# Fitting a nanobody to pyridoxal kinase

Pyridoxal kinase is the enzyme that phosphorylates vitamin B6, and our target is an animal version of it. The site is a patch of helices and adjoining loops, mixing charged and hydrophobic side chains with exposed backbone.

The target sequence: MTGRSVSCFQGYAHWKGQVLTADELNVLYEGIKLNNVNHYDYVLTGYTRDTSFLETVVDIVQELKRLNPKLVYVCDPVMGDQGSMYVPENILPVYRDKVVAVADILTPNQFEAELLTGRKISTEKDALEVMDLLHQMGPDMVVLTSTDLISPHGGQFLVALGSQKMVRPDGTTSTQKIRMEMPKVDAVFVGTGDLFAAMLLAWTHHHPKDLKAACEKTVSVLHHVIKRTITYANKMAGPGKRPSPAQLELRMVQSKKDIEYPAIVVEAIVL

The starting binder, a 112-residue nanobody: EVQLVESGGGLVQAGGSLRLSCVASGIDASNLSVAWYRQPPGNERDWVATIFPNLNLFADSVKGRFTVSRDNAKNTLYLQMNSLEPEDTATYYCWDFSRDIWGQGTLVTVSS

Predicted complex (target, then binder):
């Protein structure tokens, strides 16, 4: 599991402690542009509280796509979880109206997908249809990183879903839908959403037309990192004690081989 | 305090039209996002449409027959229902999904 547990302040415990304004982003981008180094294959965005920053990101992505039509934008539309927003309410319209339209890969949780579409997810059918609505809004790949859906294997499992839209040669579309089930972990981790989005970017680079394979590797990496982290944190906290947030810092450096060569421990089911 | 009040329901013959209103108070409708749901007699609520300022989404069952609009001066969101069928009989609700606020509902009955 599990991007479910990120709070706004906890999610930025490892941040450099600077909030980048839209003006600062423009200045940095103009410097990149003047030095002729604005040729990118990928853009990845996550948490922000600033609507002007998001609007600037859209402008930059559009310019970068003009320079490289093969550019892939991965958007984690961080707004909240479990019925509670942890960004200002005015962030939602910017994601919905501007950002999602230029995204290629979108990684919302269930709550964020509901906010983006205005449709509650109570069943798997609802979730599949919400992902189709999200495809209509822009991205060809959508991953619901967590849902409240009940696994056939019981409530000890988190259900995540993926959808890849493909355009046939005749101009018609099709989608492949997948379901992933992961054991829940009784702990709150900072940065799991960022890790998920970064790994999904890396594995979709290796599997550009195979979201199933990319997702299996992404969630397997997440599983390995989380398992190493909780094992270490429990050891440091001692018998019978719950680890502190500091002890639950993701053990990413120590997981380098698991990140690079993940053993597949989560297999996605084609729906 | 945000409140939503639906109106415009009633009895209509199959093939007919109705326009439902969702009047908002305590919030400016220009910034309001609303989903329309309907509850057929004895059934669960079904999603019908979502109104955003710049985007509208519709359930497949109503595409081409229903449209949505807003009048910011009247602080009102509309659901225009055309080519009504008996299966459209339901209590219709507007829902502010970001604040989890529902209206009281308005009954639409479509006779054959």

Residues are numbered sequentially along each chain, without an antibody numbering scheme. Every structure here, and every gain, loss or tie, is a computational estimate rather than a measurement.

At the start, the nanobody's CDR1 and CDR2 loops face the target's Arg96, Asp97 and Thr117, while CDR3 reaches Glu89 and Leu115. Framework residues meet the target's Arg119, Lys120 and Leu133. Each trial makes one or two substitutions in the best design so far, called the parent.

## CDR1 and CDR2 against the helices

What does F52Y do to complex formation? It is predicted to be strongly disfavoured. The parent's Phe52, in CDR2, rests against the target's Arg96, Leu116 and Thr117, but the tyrosine variant has no reliable pose. Tyrosine adds only a hydroxyl, so there may be little room beyond the tip of the ring.

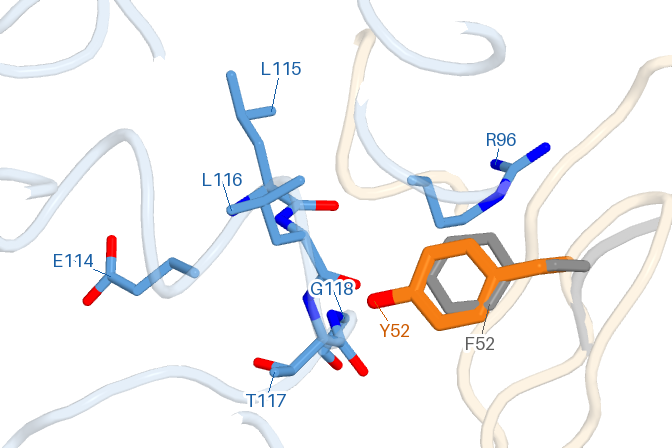
F52Y overlaid on the parent's pose, with the old side chain gray, the new one orange and target residues, including Arg96, Leu116 and Thr117, blue. Dashes in these pictures mark polar contacts in a single prediction; the text follows the consensus of the predictions, so the two can differ.

Is S33T/F52Y a better binder, a worse one or equivalent? It is predicted to be far worse, with no dependable placement. The parent's Ser33, in CDR1, hydrogen-bonds to the target's Arg96, and threonine keeps a hydroxyl while adding a methyl. Since F52Y already does badly alone, we cannot judge S33T from this pair.

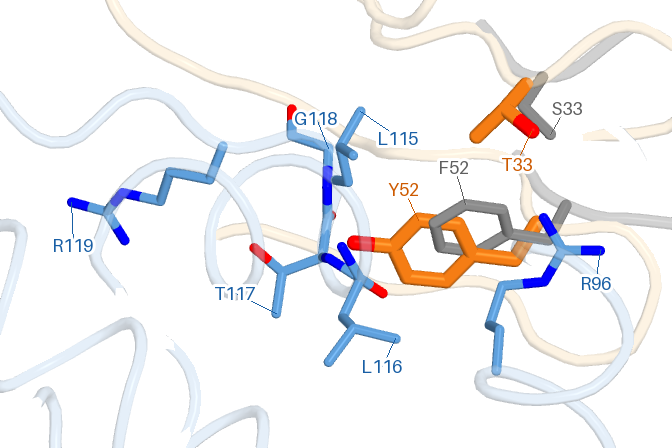
S33T/F52Y overlaid on the parent's pose, near the target's Arg96, Leu116 and Thr117.

Does L55K outperform the parent? No, its predicted binding is much weaker. Leu55 in CDR2 lies against the target's Met137, and with lysine the model finds no convincing arrangement. A charged amine is probably a poor neighbour for that greasy methionine.

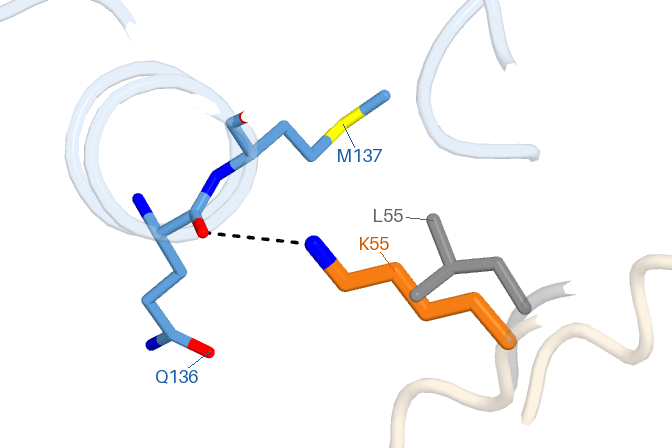
L55K beside the target's Gln136 and Met137.

Does L57I make the association less stable? Yes, the computed loss is large. Leu57, also in CDR2, contacts the target's Thr117, whereas the variant cannot be placed with confidence. Isoleucine is just as large and hydrophobic but branches closer to the backbone, which suggests that shape matters here.

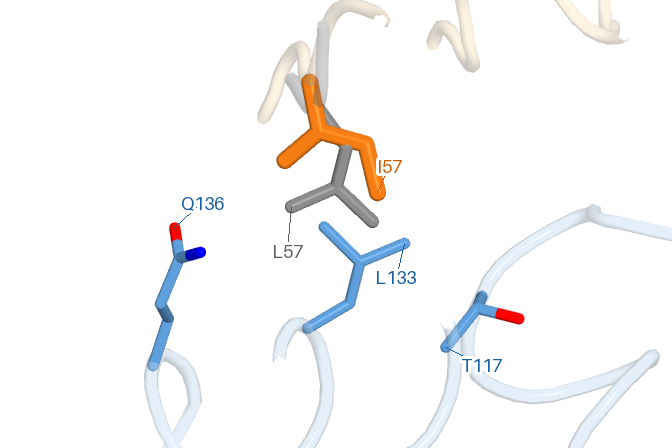
L57I with the target's Thr117, Leu133 and Gln136.

How does L57T affect complex formation? It is predicted to be disfavoured, though less severely than with isoleucine. The binder's leucine contact with the target's Thr117 again gives way to an uncertain pose. Both replacements branch at the beta carbon, a possible shared problem, but the contacts do not explain why threonine costs less.

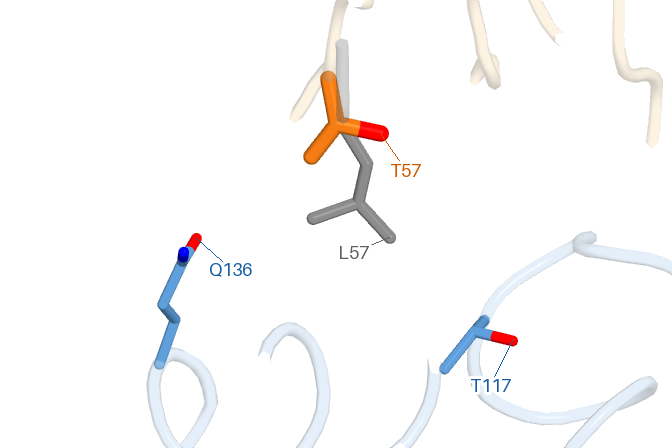
L57T near the target's Thr117 and Gln136.

Where does S33L stand: better, worse or level? It is a much worse binder in the prediction, and its position on the target is unresolved. Leucine cannot make Ser33's hydrogen bond to the target's Arg96, and it is considerably bulkier. Either could account for the loss.

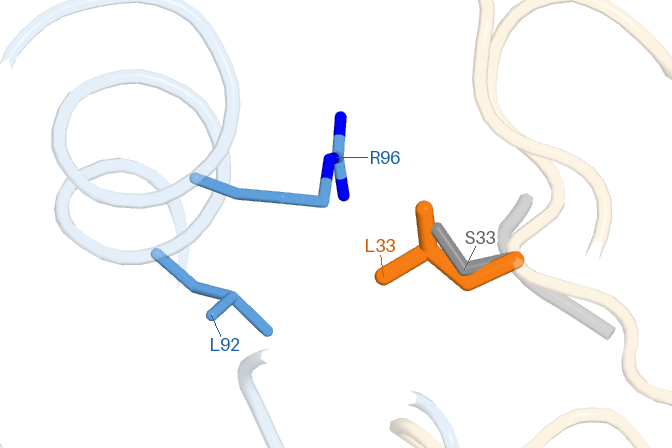
S33L next to the target's Leu92 and Arg96.

Can we say that F52E beats the parent? No, it is expected to bind far more weakly, and no trustworthy pose emerges. The target's Arg96 might seem an inviting partner for glutamate. However, the acid gives up the ring's packing and would probably sit near backbone carbonyls and the target's Asp97. The starting design remains the parent.

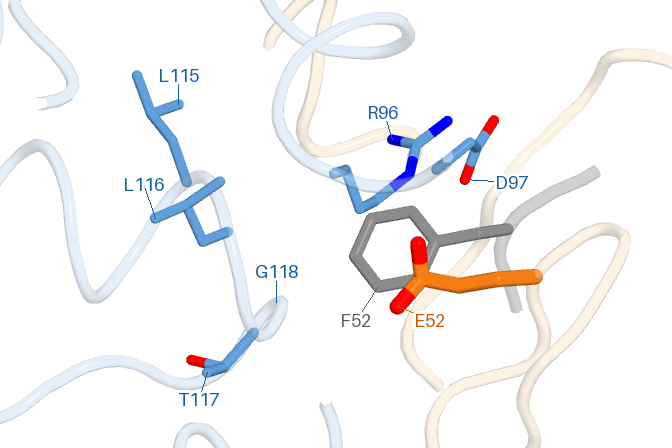
F52E among the target's Arg96, Asp97, Leu116 and Thr117.

## The CDR2 turn and the CDR3 ring

Does P53D destabilise the association? No, it is modelled as more stable, and this variant becomes the parent. Pro53 in CDR2 only grazes the target's Arg96. Its replacement puts a negative charge near the target's Asp97, and the binder's Thr50 loses a hydrogen bond to the backbone of the target's Gly118. These contacts do not explain the gain. Perhaps removing proline lets the loop settle differently.

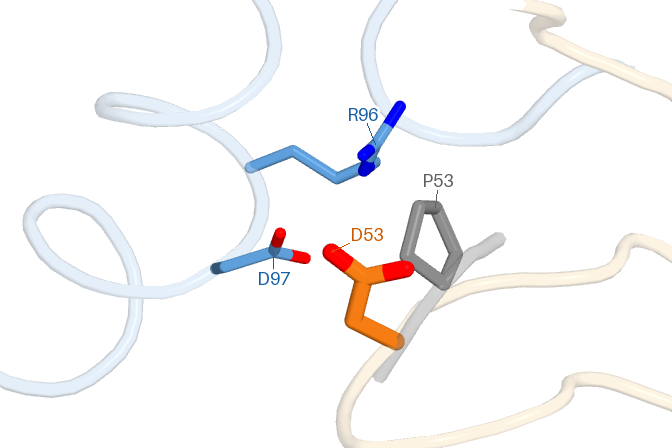
P53D beside the target's Arg96 and Asp97.

Is complex formation helped or hindered by F97Q? It is predicted to be greatly hindered. The binder's Phe97, in CDR3, lies against the target's Leu115 and Gly118. Glutamine touches Leu92 and Leu115 and hydrogen-bonds to the Leu115 backbone, while the binder's Tyr37, Trp95 and Arg99 also pick up contacts. These additions evidently do not compensate, perhaps because a flat ring covers the side-chain-free surface at Gly118 better.

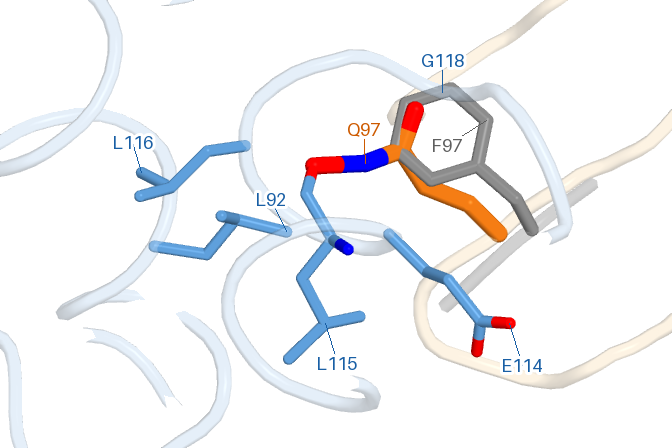
F97Q with the target's Leu92, Leu115 and Gly118.

Is F52P/L57V better than the parent, worse or comparable? Its predicted binding is far worse, with no settled pose. In this parent, Phe52 contacts the target's Arg96, Thr117 and Met137, and Leu57 contacts Thr117 and Leu133. Proline shortens the reach and constrains the loop, while valine is another beta-branched residue at 57. We cannot divide the blame between them.

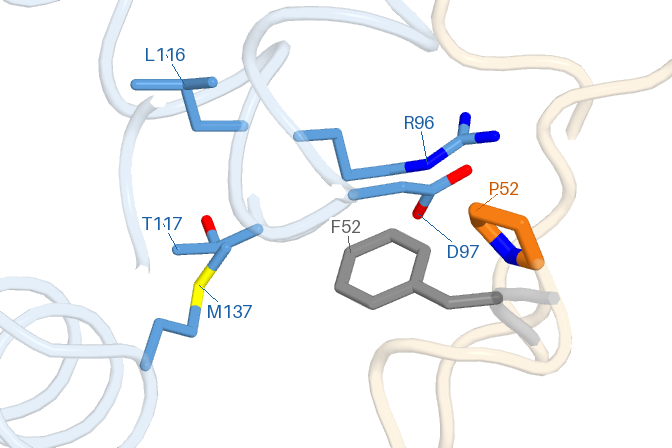
The F52P substitution overlaid on the parent's pose, near the target's Arg96, Thr117 and Met137.

Does N54R do better than the parent? Yes, it is predicted to bind better and is carried forward. Asn54 in CDR2 hydrogen-bonded to the target's Asp97 in the starting design, but only brushes it in this parent. Arginine reaches the backbone of the target's Met137 and forms a hydrogen bond there. That residue lies at the end of a helix, where free carbonyls plausibly welcome a long, positive donor.

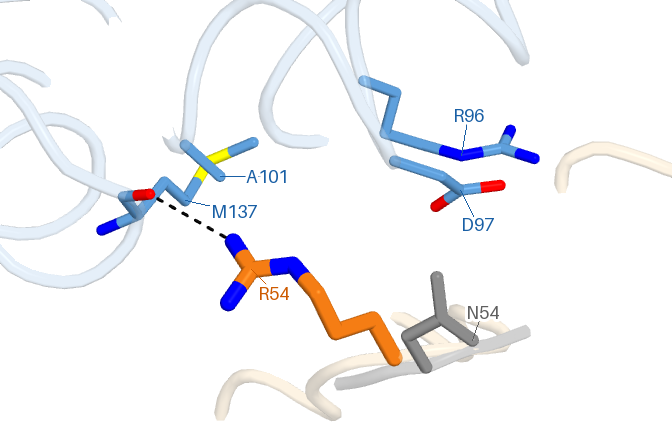
N54R with the target's Asp97, Ala101 and Met137.

## From the Leu92 patch to the backbone around Gly118

Does F97Y/S98L weaken the association? No, the computed stability rises, and both CDR3 substitutions join the parent. The binder's Tyr97 keeps the ring contacts with the target's Leu115 and Gly118 and adds a hydrogen bond to Arg96. Ser98 scarcely reached the target's Met85, Leu92 and Leu115, whereas Leu98 nestles against Met85, Glu89 and Leu92. An added polar link and a better-covered hydrophobic patch could each help, but neither is tested alone.

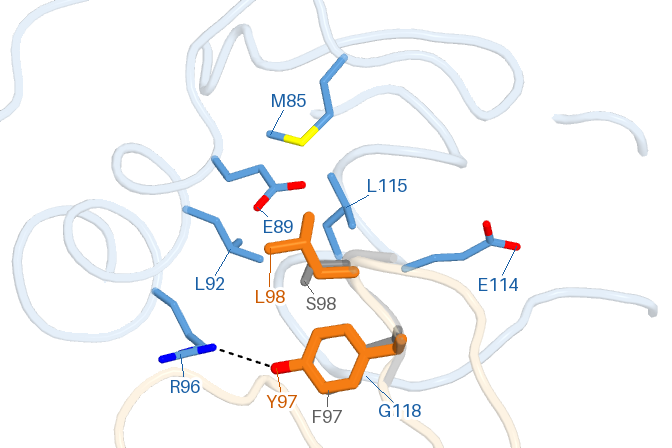
F97Y/S98L facing the target's Met85, Glu89, Leu92, Arg96, Leu115 and Gly118.

What happens to complex formation with F52Q? It is predicted to be favoured, giving a new parent. Glutamine keeps Phe52's contact with the target's Arg96, gives up those with Thr117 and Met137, and hydrogen-bonds to the Leu116 backbone. The binder's Asp53 also gains a backbone hydrogen bond to the target's Asp97, and Arg54 now touches the target's Ala101.

Glutamine is slimmer than tyrosine and, unlike glutamate or proline, can donate a hydrogen bond, which may explain the contrast. Those residues were tried in earlier parents, however, so the surrounding loop may matter too.

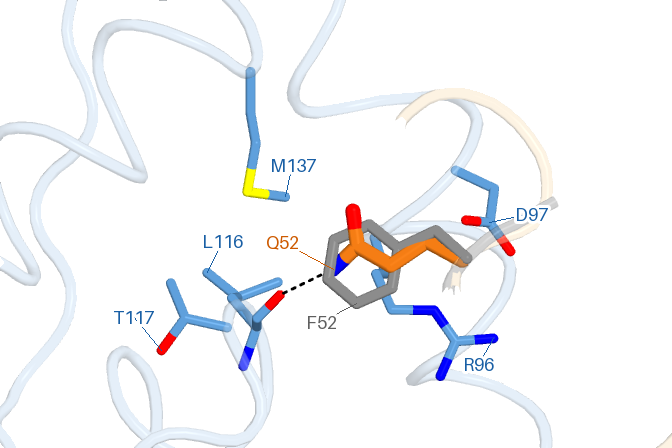
F52Q among the target's Arg96, Leu116, Thr117 and Met137.

Does A35E/L98E make a better, worse or equivalent binder? It is predicted to be much worse, and the model cannot place it reliably. The parent's Ala35, in CDR1, sits against the target's Gly118, and Leu98 covers Met85, Glu89 and Leu92. Glutamate could crowd the first spot and be repelled by Glu89 at the second, though the pair cannot separate these effects.

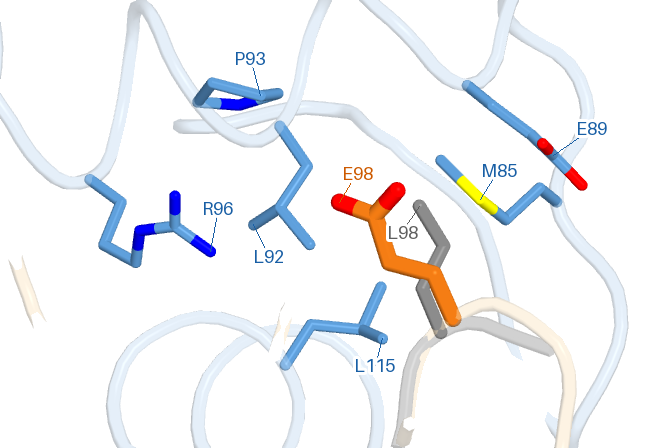
The L98E substitution overlaid on the parent's pose, near the target's Met85, Glu89 and Leu92.

Does A35G improve on the parent? No, predicted binding is about the same, so the parent keeps its alanine. Removing the methyl loses the contact with the target's Gly118, and the binder's Gly35 has no consistent partner. That small contact apparently contributes little.

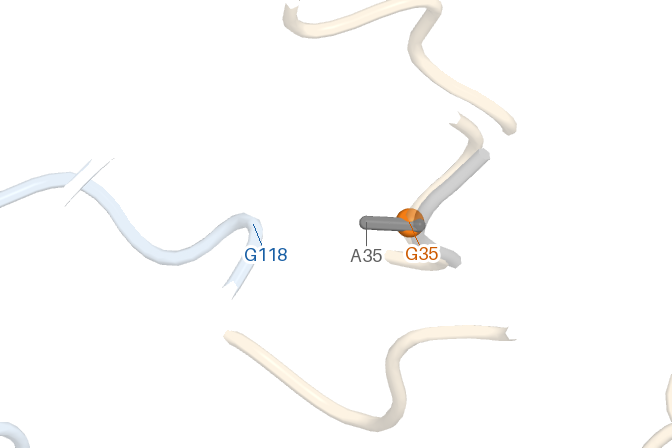
A35G opposite the target's Gly118.

## The whole interface

The best design carries F52Q/P53D/N54R/F97Y/S98L. It is predicted to bind far better than the starting nanobody, and its interface is modelled with confidence.

Its sequence: EVQLVESGGGLVQAGGSLRLSCVASGIDASNLSVAWYRQPPGNERDWVATIQDRLNLFADSVKGRFTVSRDNAKNTLYLQMNSLEPEDTATYYCWDYLRDIWGQGTLVTVSS

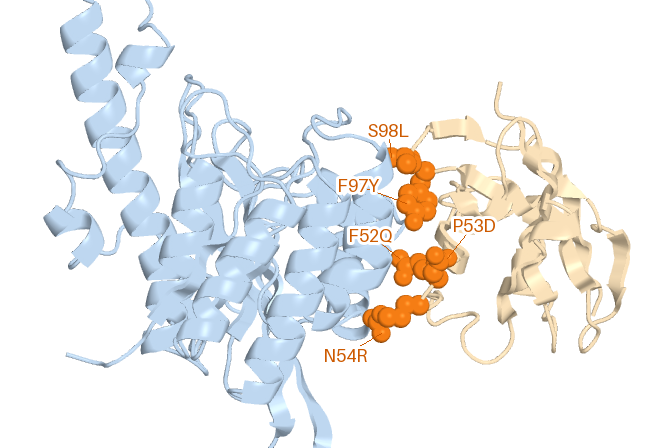
The final complex, with the target pale blue, the binder pale orange and side chains that differ from the start as orange spheres.

So what does this target want? In CDR2, the predictions favour hydrogen bonds to the target's exposed backbone, from Gln52 to Leu116 and from Arg54 to Met137. They prefer aspartate to proline at 53, for reasons that remain unclear. Beside these polar residues they favour leucines at binder positions 55 and 57, covering the target's Thr117, Leu133, Gln136 and Met137.

In CDR3, they favour an aromatic ring at 97 over the target's Leu115 and Gly118, best seen as tyrosine paired with a hydrophobic Leu98 against Met85 and Leu92. In CDR1, they favour a small hydrogen-bonding serine at 33 for the target's Arg96, and accept alanine or glycine at 35.

The binder's Arg99 salt bridge to Glu89, its Thr50 contact with Thr117, and the hold of Tyr37, Trp47 and Trp95 on the target's Arg119, Lys120 and Leu133 complete the interface, though no trial substitutes them.

The predictions argue against leucine at binder position 33, tyrosine or glutamate at 52, lysine at 55, beta-branching at 57, glutamine at 97 and paired glutamates at 35 and 98. Overall, they favour close-fitting hydrophobic side chains alongside polar ones that can reach the target's backbone.